The surface that this nanobody covers is a mostly polar, partly helical patch, bordered by loops, on a cytochrome P460 domain-containing protein from Desulfuromonadales.

Target sequence: MVLRLSLTVALTLMLSTSVFAANLPDTNGKAVIEYLNKTDYQGWQLWPGKTKLYKGTHPHGALLTTYVSSGAYKAIEGKAGGIPNGEFIVKENYTPEKKLAAVTVMYKQQGYSPDGGDWYWLKYAPDGTIDKEGKVDGCIGCHRAVKNNDWLFIGPVK

Starting nanobody: QVQLQESGGGLVQPGGSLRLSCAASGSIFSIYNTGWYRQVPGKERELVATITSSGSTYFADSARGRFTISRGNAKNTVYLQMNNLKPEDTAVYYCWSKLRTSLFERTWGQGTQVTVSS

Residues are numbered sequentially along each chain, not by an antibody scheme. The patch comprises the target's helical residues E34, N37, K38, T39 and Q42 and its loop residues D40, L100 and P126. At the outset, the binder's CDR1 meets N37, CDR2 faces E34, K38 and T39, and CDR3 reaches from N37 and D40 across to L100 and P126. Two framework residues of the binder, Y37 and L47, lie against target D40 and T39, respectively.

All structures and all effects of mutation described here come from computer prediction, not from measurement. Each variant is compared with its parent, the best design up to that point.

## Variant 1: S102G and L103G

Both mutations remove side chains from CDR3. Binder S102 grazes target P126, while L103 packs against target N37 and shares a backbone hydrogen bond with P126.

Predicted binding is essentially unchanged, and the parent is retained. The binder shifts, and the backbone of G103 now bonds to target Q42, while binder N33 and S56 lose hydrogen bonds to target N37 and K38. Gains and losses may roughly cancel.

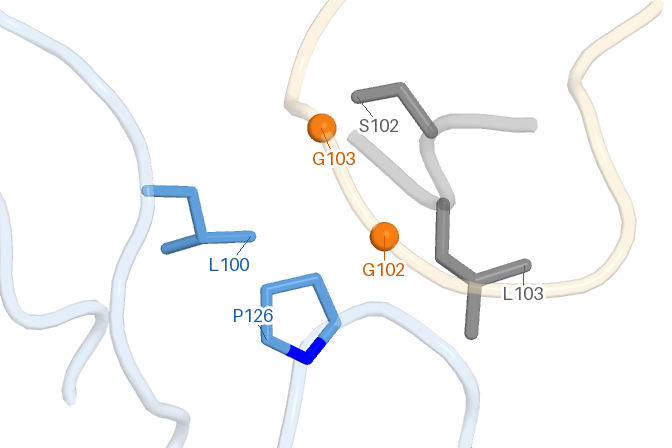
S102G and L103G near target L100 and P126, with the old binder laid onto the new pose, old side chains in gray, new ones in orange and target residues in blue. In every panel, a dashed line is a polar contact in that particular model; the description keeps to bonds found in a majority of the models.

## Variant 2: T101P and S102G

In CDR3, T101 and S102 make only glancing contact with target D127 and P126, respectively.

The pair is predicted to boost binding, and this variant becomes the parent. P101 has no steady partner, and G102 only brushes P126 and D127. The pose shifts, however, so that binder T52 packs against target E34 and N37, and binder N33 trades its hydrogen bond to N37 for packing. Proline restricts a backbone and glycine frees it, so the pair may act by reshaping the loop. Neither mutation can be credited alone.

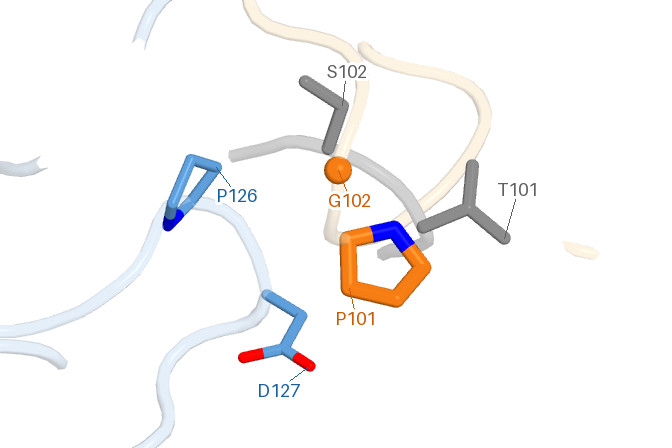
T101P and S102G, with target P126 and D127.

## Variant 3: G102L and F104S

One CDR3 position gains bulk and another loses it. G102 lies lightly against target P126 and D127, and F104 packs among target Y41, L100, V103 and P126.

The calculation has no clear preference, so the parent stays. L102 packs on P126, whereas S104 only skims target Q42. Binder contacts with target N37 also shift from CDR2 toward CDR1. The leucine may compensate for the missing ring, or the ring may contribute little.

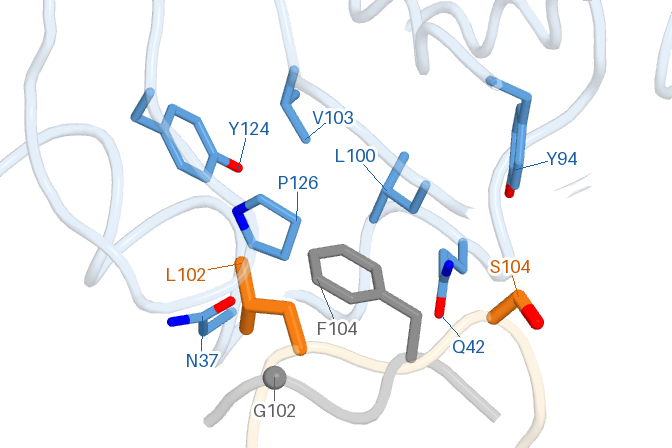
G102L and F104S, with target N37, Q42, Y94, L100, V103, Y124 and P126.

## Variant 4: Y58F

This mutation removes the hydroxyl from a CDR2 tyrosine that rests on target K38 and T39.

Predicted binding holds level, and the mutation is not adopted. F58 packs on the same two residues, suggesting that the ring makes the contact and the hydroxyl is dispensable.

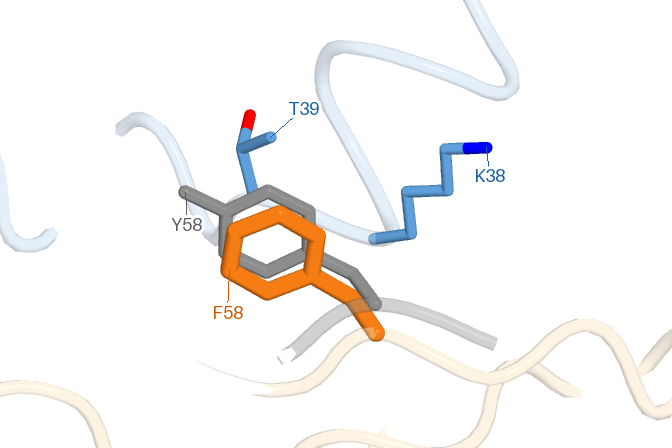
Y58F, with target K38 and T39.

## Variant 5: F29S

F29, in CDR1, has no steady contact with the target.

Serine here is neutral in the calculation, and the parent is kept. S29 is equally detached, which probably explains why so great a change in size and polarity matters so little.

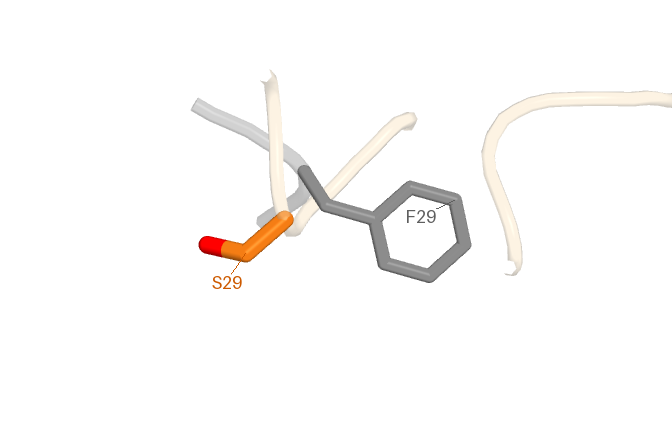
F29S, with no target residue close enough to be drawn.

## Variant 6: T50W and Y58L

Both positions belong to CDR2. T50 packs against target K38 and hydrogen-bonds to its backbone, and Y58 covers K38 and T39.

Predicted binding is far weaker, and the variant is discarded. The calculation finds no reliable placement for the binder, so new contacts cannot be described. Tryptophan may be too large for the threonine's space, and leucine lacks the flat face of tyrosine. Either or both could be responsible.

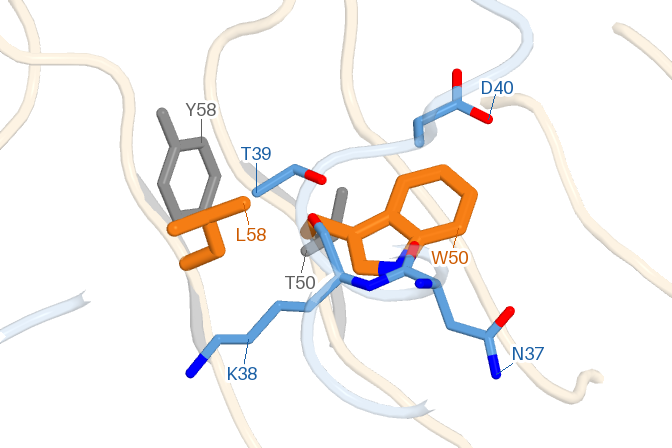
T50W and Y58L laid onto the parent's pose, with target N37, K38, T39 and D40.

## Variant 7: T50D

Here T50, with its packing and hydrogen bond to target K38, is replaced on its own by an acidic residue.

The calculation strongly disfavors aspartate and again yields no dependable pose, so T50 stays. A nearby lysine might seem to invite a negative charge, but the threonine's bond is to the backbone. A carboxylate cannot donate a hydrogen bond to a carbonyl, is costly to bury and may be repelled by target D40.

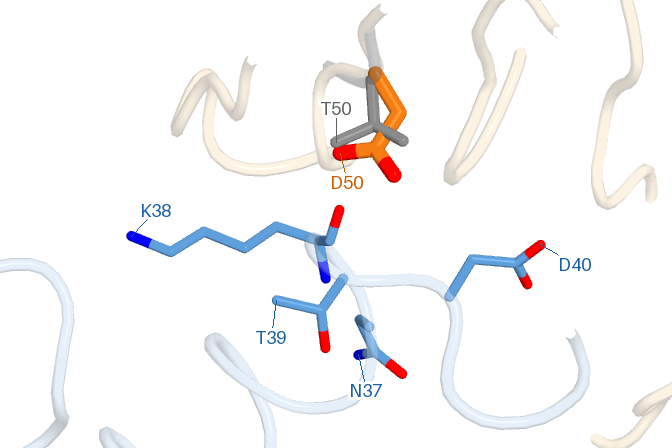
T50D laid onto the parent's pose, with target N37, K38, T39 and D40.

## Variant 8: S54V

In the parent, the CDR2 residue S54 forms a hydrogen bond with target E34.

Valine is predicted to diminish binding and is rejected. It makes only marginal contact with E34, and binder S56 also stops packing there. The likely cause is that a carboxylate has lost a hydrogen-bond donor and received a nonpolar neighbor in exchange.

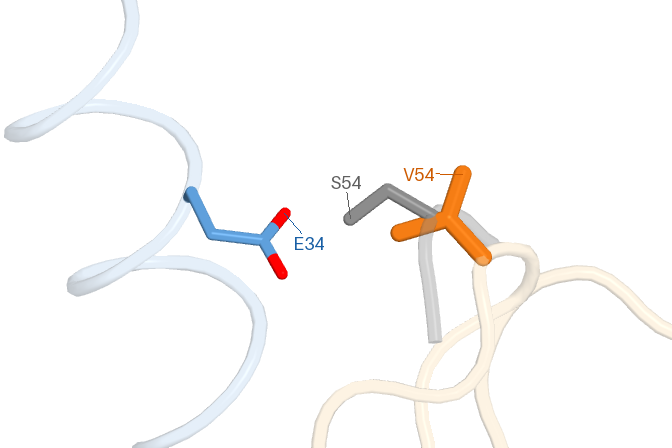
S54V, with target E34.

## Variant 9: Y58T

A small, branched side chain replaces the CDR2 ring that lies over target K38 and T39.

Predicted binding is much weaker, with no well-defined pose, and the parent stands. Since phenylalanine is tolerated, the loss probably reflects the missing ring, which offers a broad surface to the hydrocarbon portions of lysine and threonine.

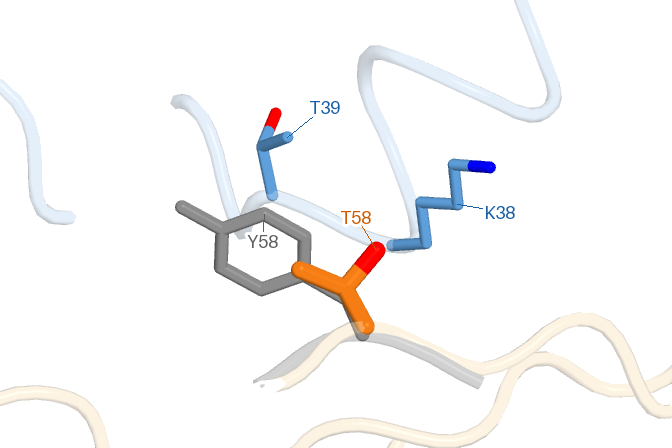
Y58T, with target K38 and T39.

## Variant 10: Y58F and L103G

Y58 packs on target K38 and T39, whereas the CDR3 residue L103 has no steady target contact in the current parent.

This combination is favored by the calculation, and both mutations are carried forward. F58 preserves the ring contacts and G103 has no lasting partner, but binder R106 gains a hydrogen bond to the backbone of target Q42. Because Y58F alone is neutral in this parent, the gain appears to require L103G, perhaps through a more pliable CDR3. Context seems to matter, since glycines at 102 and 103 bring no gain in variant 1, which lacks P101 and F58.

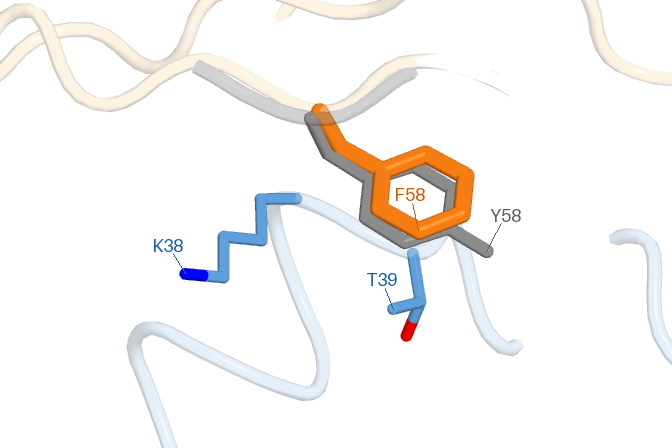
Y58F, with target K38 and T39.

## Variant 11: S56E

S56, in CDR2, packs against target E34 and hydrogen-bonds to it.

With glutamate, predicted binding is weaker, so the parent is unchanged. E56 forms a salt bridge with target K38 but also sits close to the like charge of E34. The pose shifts, and binder T52 and L47 lose their contacts with target E34 and T39, respectively. Repulsion and crowding plausibly outweigh the new ion pair.

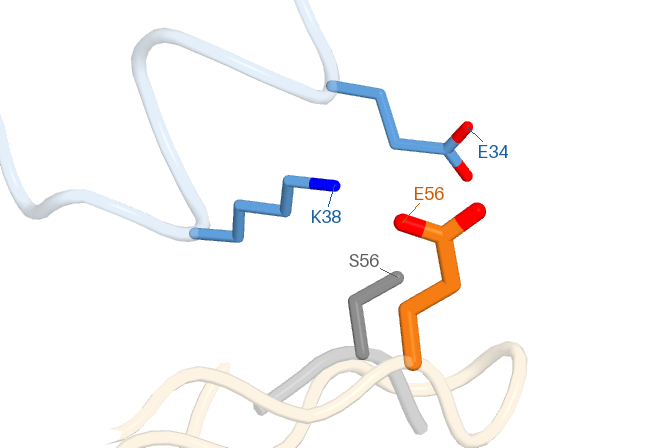
S56E, with target E34 and K38.

## Variant 12: S56G

The same serine is now reduced to glycine, removing the hydroxyl that faces target E34.

Predicted binding is stronger, and this variant becomes the parent. G56 only grazes target E34 and K38, so the contacts do not explain the gain. Glycine may suit the CDR2 turn or leave more room for those two long side chains.

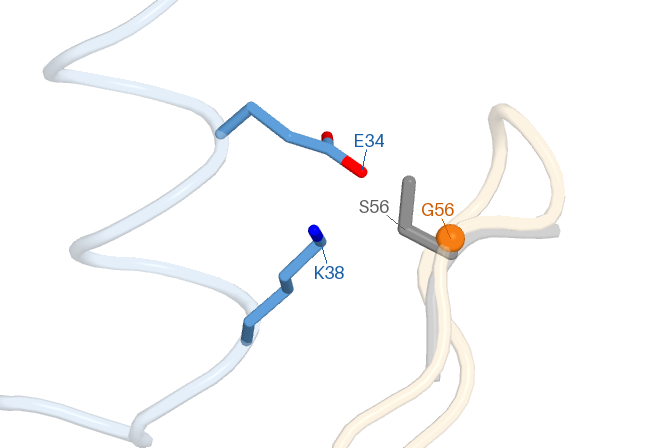
S56G, with target E34 and K38.

## Variant 13: F104G

In this parent, the CDR3 residue F104 packs against target L100.

The calculation rates the variant about equal to its parent, which is retained. In a shifted pose, the G104 backbone bonds to target Q42, while binder R106 loses its bond to the Q42 backbone. Binder R100 settles on target P126, and P101 on target D127 and G128. As in variant 3, CDR3 seems able to replace the ring with other contacts.

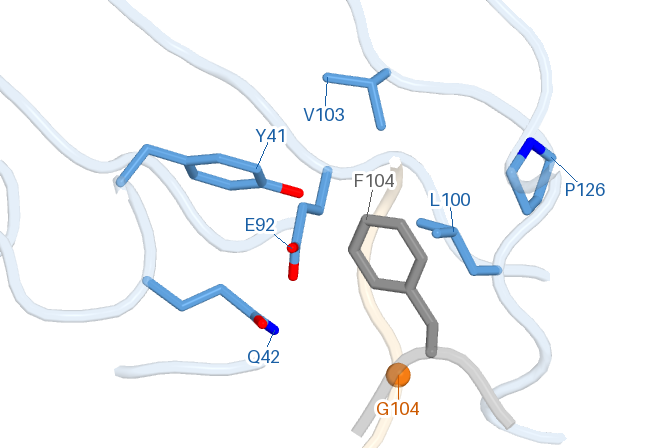
F104G, with target Y41, Q42, E92, L100, V103 and P126.

## Variant 14: F29S and G56S

F29 still makes no steady contact from CDR1, and G56 in CDR2 lightly touches target E34 and K38.

Together the mutations are predicted to diminish binding, and neither is kept. S29 remains away from the target, and S56 packs on E34. The return to serine at 56 is the likelier cause, because it undoes variant 12 and F29S is neutral in an earlier parent.

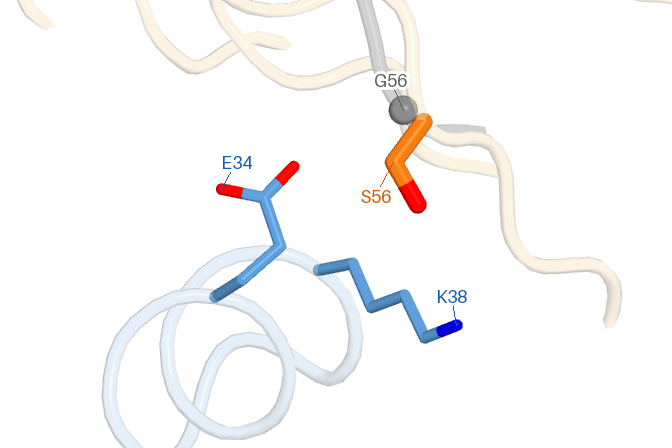
G56S, with target E34 and K38.

## Variant 15: T34L

The binder's T34, in CDR1, has no steady contact with the target.

Leucine is heavily disfavored by the calculation and is not adopted. L34 has no target partner either, yet the pose shifts. Binder N33 and T52 stop packing on target N37, and F104 leaves target L100, although some new contacts form. The effect is presumably indirect: this position usually points into the nanobody core, where extra bulk could displace the loops.

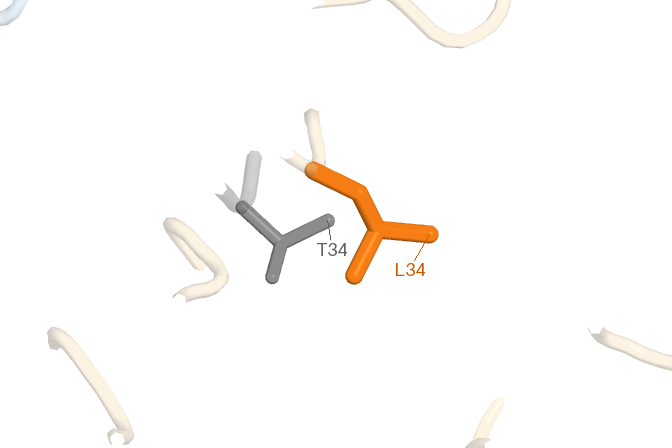
T34L, with no target residue close enough to be drawn.

## Variant 16: T34L and F104G

This variant changes both T34, which does not engage the target, and F104, which rests on target L100.

Predicted binding is weaker, though by less than with T34L alone, and the parent is kept. The pose shifts, with G104 bonding through its backbone to target Q42 and P101 packing on target D127 and G128. Binder K98 and R106 lose hydrogen bonds to Q42, and R106 no longer packs on target D40. The single mutants point to L34 as the liability, which a more flexible CDR3 may partly offset.

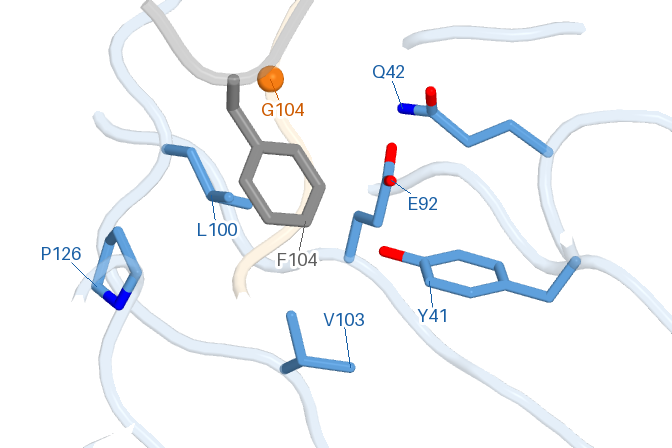
F104G, with target Y41, Q42, E92, L100, V103 and P126.

## The resulting design

The best design overall is variant 12, which carries S56G, Y58F, T101P, S102G and L103G. Its predicted binding is far stronger than that of the starting nanobody, and its interface is modelled with confidence.

Final sequence: QVQLQESGGGLVQPGGSLRLSCAASGSIFSIYNTGWYRQVPGKERELVATITSSGGTFFADSARGRFTISRGNAKNTVYLQMNNLKPEDTAVYYCWSKLRPGGFERTWGQGTQVTVSS

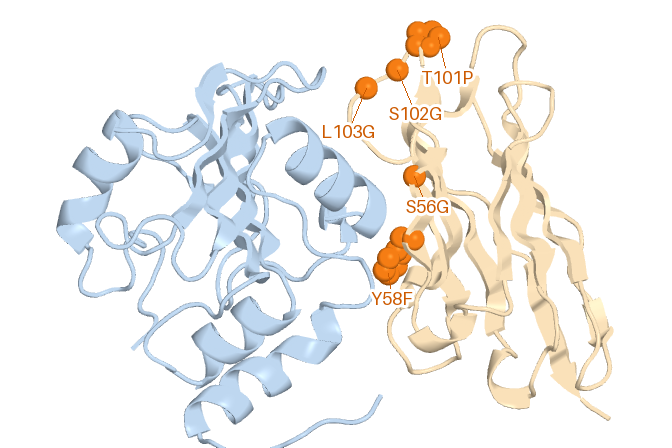
The final complex, with the target in pale blue, the binder in pale orange and side chains that differ from the start as orange spheres.

The predictions favor a binder that closely follows the target from E34 to Q42. Target K38 is best met by threonine at binder position 50 and an aromatic ring at 58. Target E34 takes hydrogen bonds from the small hydroxyl side chains of T52 and S54, with glycine preferred at 56. The binder's N33 packs on target N37, its Y37, W96 and R106 surround target D40, and its K98 and R106 bond to target Q42. These last contacts are not tested by mutation, but they suggest that hydrogen-bond donors, aromatic packing and a positive charge suit that part of the surface.

In CDR3, the calculation favors proline followed by two glycines at 101 to 103, while the ring at 104 appears replaceable. It disfavors acidic residues at 50 and 56, valine at 54, loss of the ring at 58, and leucine at binder position 34, even though that residue makes no steady contact with the target.